Minibinder edits against the Helicobacter toxin 50 domain protein

The starting design is a 94-residue minibinder that lays its third helix across a Helicobacter bacterial toxin 50 domain-containing protein, with its first strand and second helix reaching nearby loops. All structures and outcomes here are computed predictions, and none has been measured in the laboratory.

Target, possibly one domain of the protein: MENKYGLKTSNQLNKAGYKGIGSNSNVYWARDSKQIKEIWDDITEGAEILEDRINPKTGERIAMRKLSDGTILRLRKTSRTGGSAIDIGRKKPNNVIHNKAKEDGDW

Starting design: QLFYYLYSYEFIYNLPGMNKKDEKELKKIFEEYGLKAEIRKKKGNPDIIIVNVFKKDGSPTKLDDGEQFMADIILGDFAHEYAERLEKELKKNQ

Computed backbone of the complex, before any changes:
Amino acid sequence: MENKYGLKTSNQLNKAGYKGIGSNSNVYWARDSKQIKEIWDDITEGAEILEDRINPKTGERIAMRKLSDGTILRLRKTSRTGGSAIDIGRKKPNNVIHNKAKEDGDW
Amino acid sequence: QLFYYLYSYEFIYNLPGMNKKDEKELKKIFEEYGLKAEIRKKKGNPDIIIVNVFKKDGSPTKLDDGEQFMADIILGDFAHEYAERLEKELKKNQ
């Protein structure tokens, strides 16, 4: 089975088509919000569902998942710079997947 | 005084070329959310940025879960903004 968005390393993110910015950036690009949701559904398959969190500044509900290795994933509909995103709380360093279309999520 | 670093929550990001202006901007964003941030580059690899986040009032307690959550959001957004500027700069110089 090939890399179906298993987020074990930066190389796995690159293989899934999420290009990093520059040589060592921890930020990855999806094309659009549809791809963000596709990545989310794939990487959270079988993950522990955590209680949604509310951004106290914006009121946005943020879905939370926990992977078996303890990684915390957050699905955001919006971001300060525009568009939906996935936050990946790896031990170190953290990673983020943003979408280039700067489309907010509709989920 | 220095005890506050023992109570900080530490974040590590790969943000190549981050300068003092970028650091000041990030600190200002944290202050808007009632948090304090100290920013340093990893010894031996200056592209890796280490951010220690503290309670604004200097309380000698660890960040609670909500404060950690907000710090993650702030840093994720900042990283995106920084990466977008870096990409534009790289294209401009091609």
């Amino acid at each position: 089975m090939e890399n179906k968005y298993g987020l074990k390393t930066s190389n796995q993110l690159n293989k899934a088509g999420y290009k990093g910015i520059g040589s060592n950036s921890n930020v990855y690009w999806a094309r659009d919000s549809k791809q963000i949701k596709e990545i989310w559904d794939d990487i959270t398959e079988g993950a522990e569902i955590l209680e949604d969190r509310i951004n106290p500044k914006t009121g946005e509900r943020i879905a939370m998942r926990k992977l078996s290795d303890g990684t915390i994933l957050r699905l955001r509909k919006t971001s300060r710079t525009g568009g939906s995103a996935i936050d990946i709380g790896r031990k170190k360093p953290n990673n983020v997947i943003h979408n280039k279309a700067k489309e907010d999520g509709d989920w | 005084q220095l005890f506050y670093y023992l109570y900080s929550y530490e974040f590590i990001y790969n943000l190549p070329g981050m300068n003092k202006k970028d650091e000041k901007e990030l600190k200002k964003i944290f202050e808007e959310y009632g948090l304090k941030a100290e920013i340093r580059k990893k010894k031996g690899n200056p592209d890796i940025i280490i951010v220690n986040v503290f309670k604004k009032d200097g309380s000698p307690t660890k960040l609670d879960d909500g404060e950690q959550f907000m710090a993650d959001i702030i840093l994720g957004d900042f990283a995106h903004e920084y990466a977008e500027r870096l990409e534009k700069e790289l294209k401009k110089n091609q």

The site is rich in positive charge. On binder helix 3, D65, D72, D77 and E81 pair with target R53, R74, R76 and R80 respectively, while binder H80 sits against target W29, T81 and H98. Binder strand 1 meets target K92 and the N24–N26 loop. Every edit is to the binder, and each candidate is made from and compared with the incumbent, the best design so far.

1. E10R+M70Q+I73V changes a salt bridge to target K92 and side chains resting on target P56 and R76. The candidate is predicted to weaken binding greatly and is dropped. It has no reliable placement on the target, so its contacts are unknown. Arginine facing lysine could repel, though the other edits may contribute.

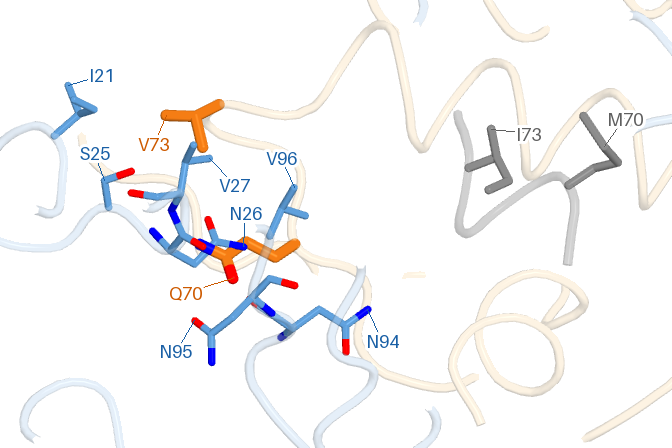
M70Q and I73V overlaid on the incumbent's pose, with old side chains gray, new ones orange and target residues, including N26, V27 and N94, blue. Dashes in these pictures mark polar contacts in a single prediction; the description keeps to bonds found in a majority of the models.

2. In N14Q+E32Y+E81D, the old N14 hydrogen-bonds to the target's N24 backbone, E32 grazes target K57, and E81 pairs with target R80. The modelled interface deteriorates, and the incumbent stays. No clear binding mode emerges; a longer amide at position 14 may fit the loop poorly.

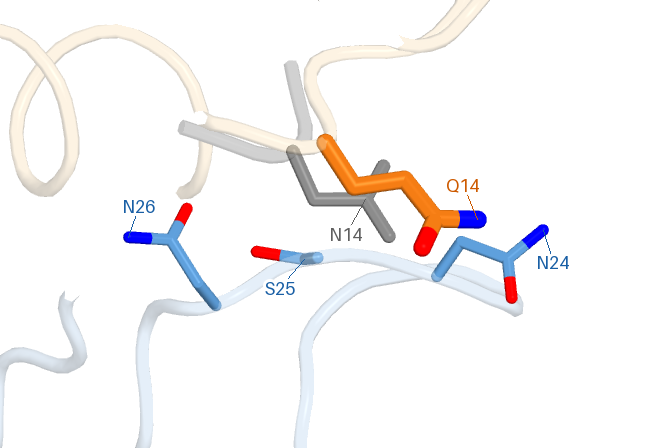
N14Q overlaid on the incumbent's pose, beside target N24, S25 and N26.

3. I12Y+Y13K+G76Q replaces strand residues lying against target K92 and N26, and a glycine just reaching target V96 and H98. The set is expected to reduce affinity and is discarded. Its position is uncertain, but glutamine may need more room than that helix face offers.

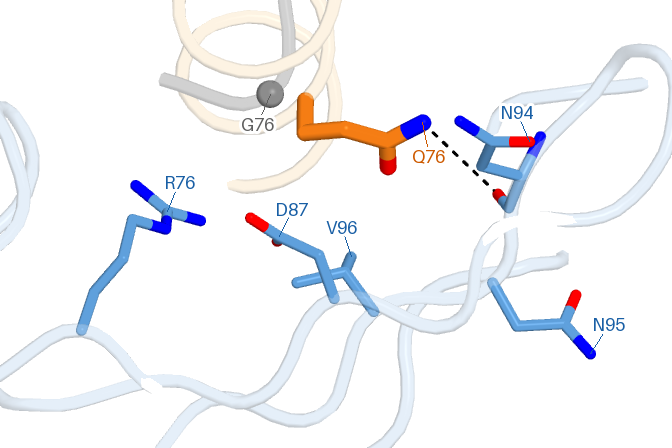
G76Q with target R76, D87, N94 and V96.

4. I12E+A83H alters the isoleucine beside target K92 and the alanine against target I21 and V27. The pair is predicted to destabilize the complex severely and is not kept. With no dependable structure, one guess is that histidine crowds a nonpolar patch suited to a methyl group.

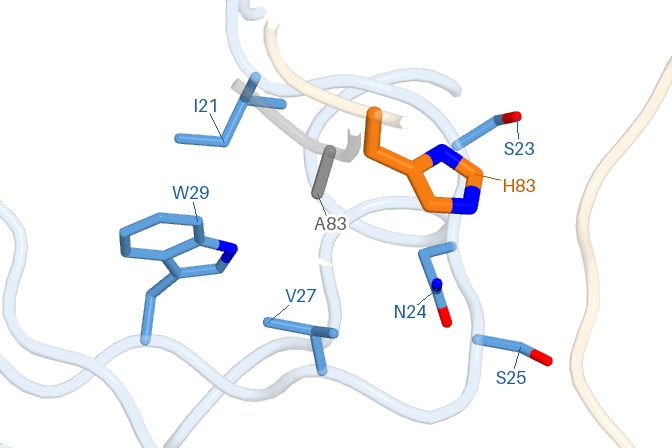
A83H with target I21, V27 and W29.

5. Y13H+N14L+M70S edits both residues meeting the target's N24–N26 loop, plus the methionine on target P56. Predicted binding is much weaker, so the incumbent remains. New contacts cannot be assigned, but leucine cannot supply asparagine's side-chain hydrogen bond, and serine offers proline less nonpolar surface.

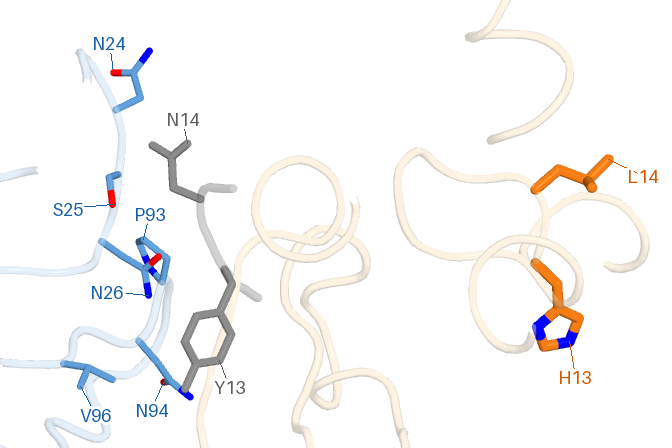
N14L and Y13H superimposed on the incumbent's pose, near target N24, S25 and N26.

6. Y13N+N14S+I73W changes the same loop contacts and the isoleucine lying along target R76. The modelled interface deteriorates sharply, and the edits are dropped. No arrangement is convincing. Shorter strand residues may miss the loop, or tryptophan may be too bulky.

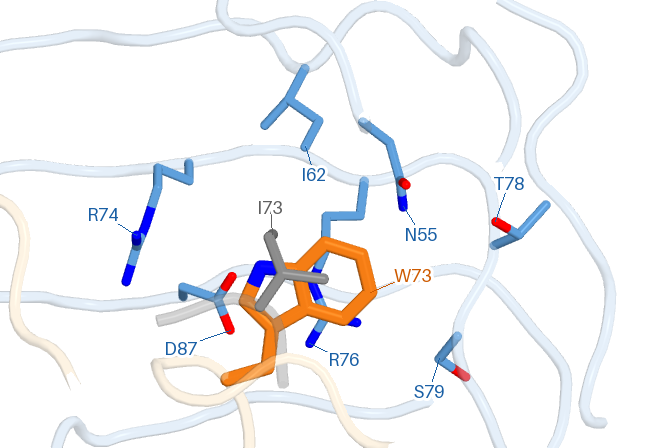
I73W among target I62, R74 and R76.

7. In I12L+D77S+A79G, I12 touches target K92, D77 binds target R76 and the R80 backbone, and A79 brushes target V27. The candidate is predicted to impair binding heavily and is set aside. Its placement is unresolved. Losing the carboxylate is a plausible cause, and glycine may also loosen the helix.

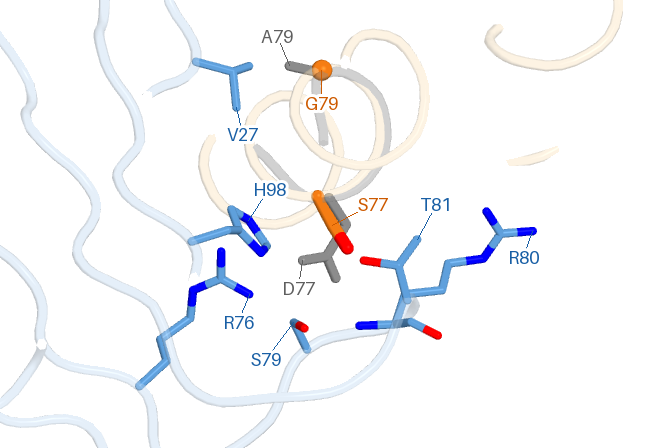
D77S and A79G overlaid on the incumbent's pose, with target V27, R76 and R80.

8. N14S+M70I+D72Y affects a hydrogen bond to target N24, packing against target P56 and a salt bridge to target R74. Expected affinity falls steeply, and the incumbent holds. There is no trustworthy structure to explain why, although positions 14 and 70 both appear in earlier discarded candidates.

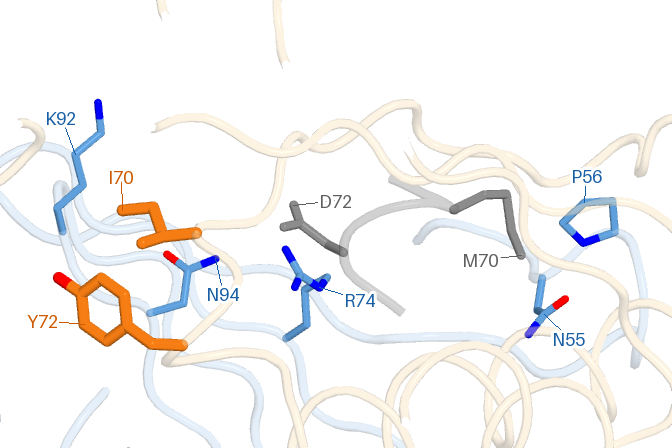
D72Y and M70I superimposed on the incumbent's pose, near target P56 and R74.

9. D65Y+I73M+D77N replaces the acids paired with target R53 and R76, and the isoleucine also touching that R76. This is predicted to destabilize the complex greatly and is not carried forward. The geometry is uncertain, but neutralizing these acids probably reduces attraction to the arginines.

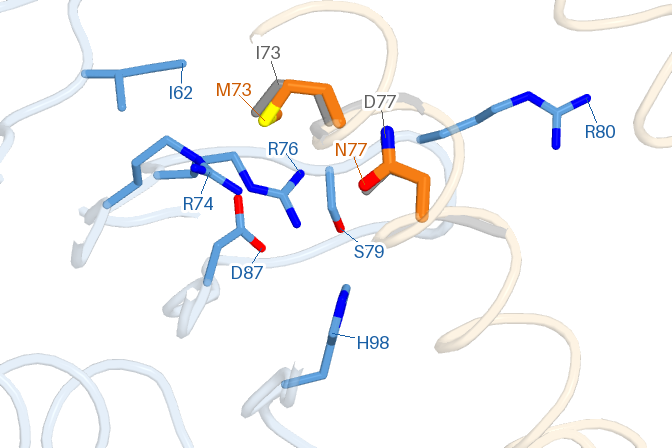
D77N and I73M overlaid on the incumbent's pose, with target I62, R76 and R80.

10. F69M+D72Y+E81N changes a ring nestled among target R53, I62, M64 and R74, and the acids paired with target R74 and R80. Predicted binding is essentially unchanged, so the starting design stays. M69 keeps the ring's neighbours, Y72 rests on target R74 without a salt bridge, and N81 only skims target T81. Binder E84 gains contact with target W29, while binder Y13 leaves target N26. Both lost salt bridges appear dispensable in this setting.

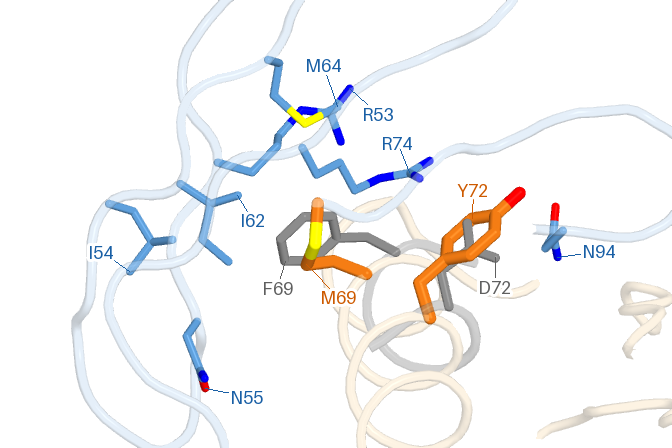
F69M and D72Y with target R53, I62, M64 and R74.

11. I12E+F69S+D72Q edits the isoleucine on target K92, that same ring, and the acid paired with target R74. The combination is predicted to strengthen binding and becomes the incumbent. E12 forms a salt bridge with target K92, touches target P93 and makes a backbone-to-backbone hydrogen bond with target N94. S69 hydrogen-bonds to target R74, while Q72 lies against target R74 and D87 and hydrogen-bonds to target N94. Binder E32, I73 and E84 gain contacts with target K57, I62 and W29 respectively. The new polar network probably outweighs the lost ring packing, though no edit can be credited alone. I12E also appeared in candidate 4, which casts suspicion on A83H there.

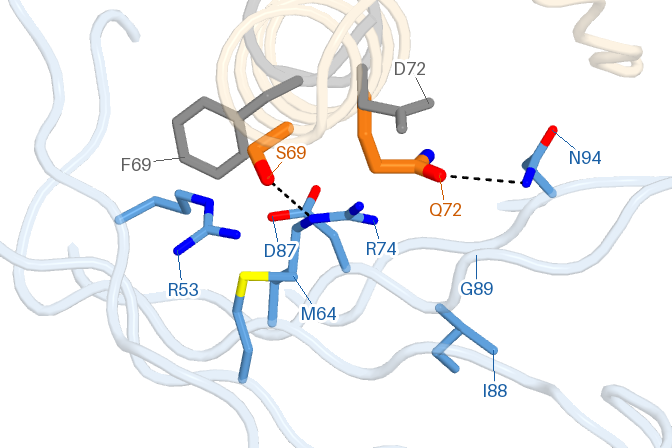
F69S and D72Q with target R53, R74, D87 and N94.

12. Y9E+E81Q changes a strand tyrosine with no lasting target contact and the glutamate that pairs with target R80 and touches target T81. The modelled interface improves, and both edits are carried forward. Q81 hydrogen-bonds to target R80 and still touches target T81, while binder E87 gains packing and a hydrogen bond with target W29. A neutral amide seems sufficient at position 81. E9 finds no regular partner, so contacts do not explain any role it has.

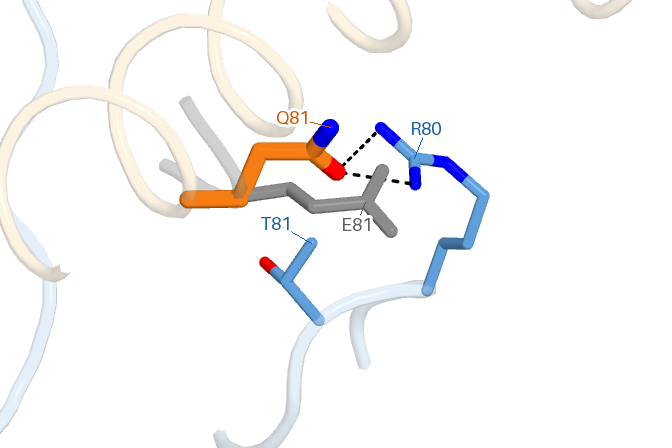
E81Q beside target R80 and T81.

13. In E12Y+E87R+L90N, E12 lies against target K92, E87 touches target L13 and W29 and pairs with target K100, and L90 rests on target Y18. The candidate is expected to reduce affinity drastically and is dropped. It adopts no reliable orientation. Repulsion between binder R87 and target K100 is one possibility; lost strand charge or leucine packing are others.

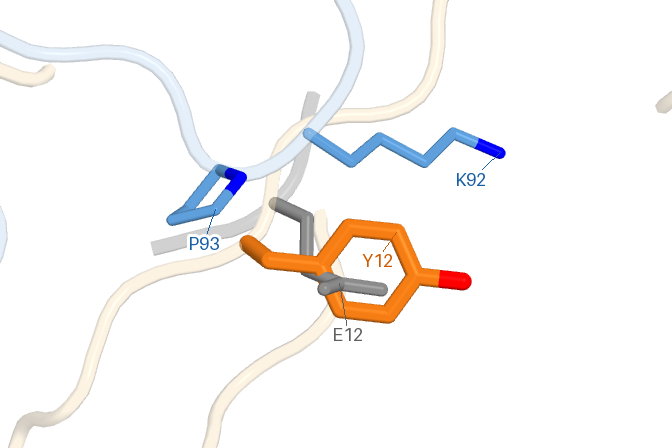
E12Y beside target K92 and P93.

14. E12I+Y33F+A83L alters residues touching target K92, K57 and V27 respectively. It is predicted to impair binding severely, leaving the incumbent in place. Its contacts are unresolved, but as in candidate 4, a larger residue at position 83 may hold the helix off the target.

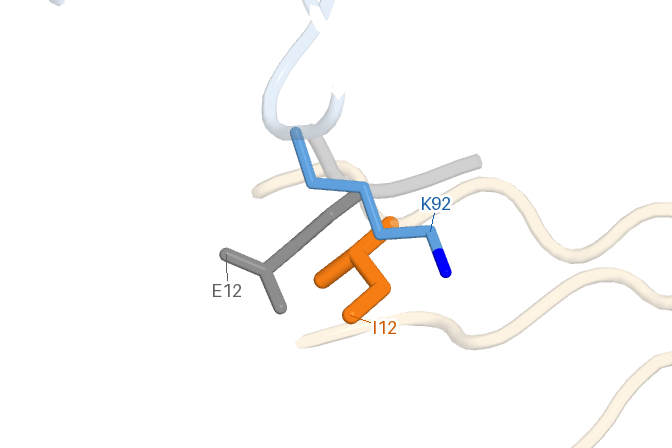
E12I beside target K92.

15. G76S+E84L replaces the glycine grazing target D87, V96 and H98, and the glutamate that touches target W29 and pairs with target K102. The modelled interface deteriorates badly, and neither edit is kept. Without a credible placement, crowding at position 76 cannot be distinguished from loss of the salt bridge.

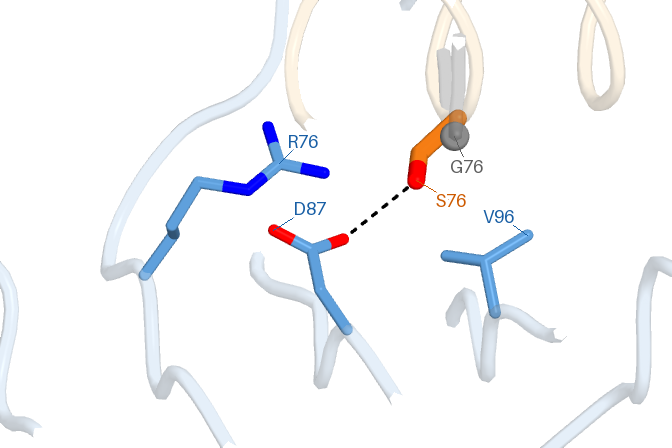
G76S with target R76, D87 and V96.

16. I29L+G66D+Q68E+E87I changes three residues in marginal contact with target R80, R53 and R74 respectively, plus the glutamate engaging target L13, W29 and K100. The set is predicted to stabilize the complex and becomes the incumbent. L29 settles against target R80, D66 forms a salt bridge with target R53, and E68 pairs with target R74 and R90. I87 gives up its polar bonds and covers target I21 and W29. Added charge pairing and nonpolar packing probably repay that loss, though their shares are unknown.

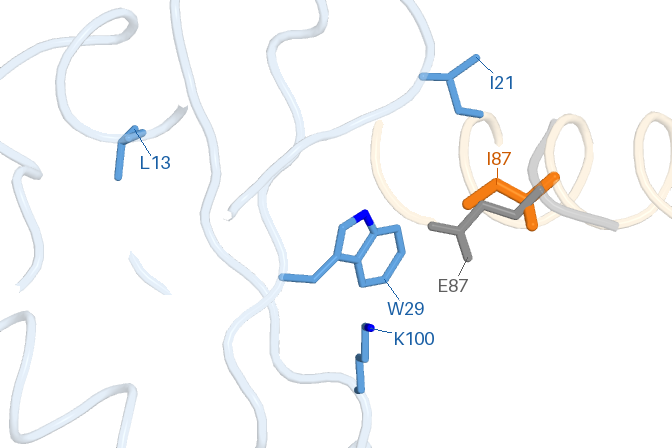
E87I with target L13, I21, W29 and K100.

Candidate 16 is the best design overall, with a confidently modelled interface and far better predicted binding than the start. It carries Y9E+I12E+I29L+G66D+Q68E+F69S+D72Q+E81Q+E87I.

Final design: QLFYYLYSEEFEYNLPGMNKKDEKELKKLFEEYGLKAEIRKKKGNPDIIIVNVFKKDGSPTKLDDDEESMAQIILGDFAHQYAERLIKELKKNQ

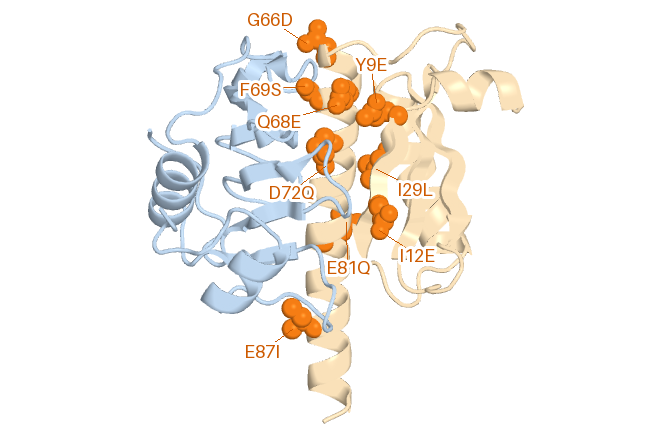
The final complex, with the target pale blue, the binder pale orange and side chains that differ from the start as orange spheres.

The predictions favor an acidic, polar helix 3 facing the target's basic residues. Binder D65 and D66 meet target R53, E68 meets target R74 and R90, D77 meets target R76, and E84 meets target K102. Neutral polar side chains serve at binder positions 69, 72 and 81, so not every arginine needs a salt bridge. Around target I21, V27 and W29, the favored binder residues are H80, a small A83 and a nonpolar I87. Binder L29, Y33, M70 and I73 supply further packing.

On strand 1, the models favor glutamates at positions 10 and 12 beside target K92, backbone bonding to target N94, and Y13 and N14 against the target's N24–N26 loop. They argue against arginine facing target lysines, larger residues at binder positions 76 and 83, removing the charge of binder D77, and replacing binder N14, M70 or I73. These cautions are inferences, since every candidate combines several edits.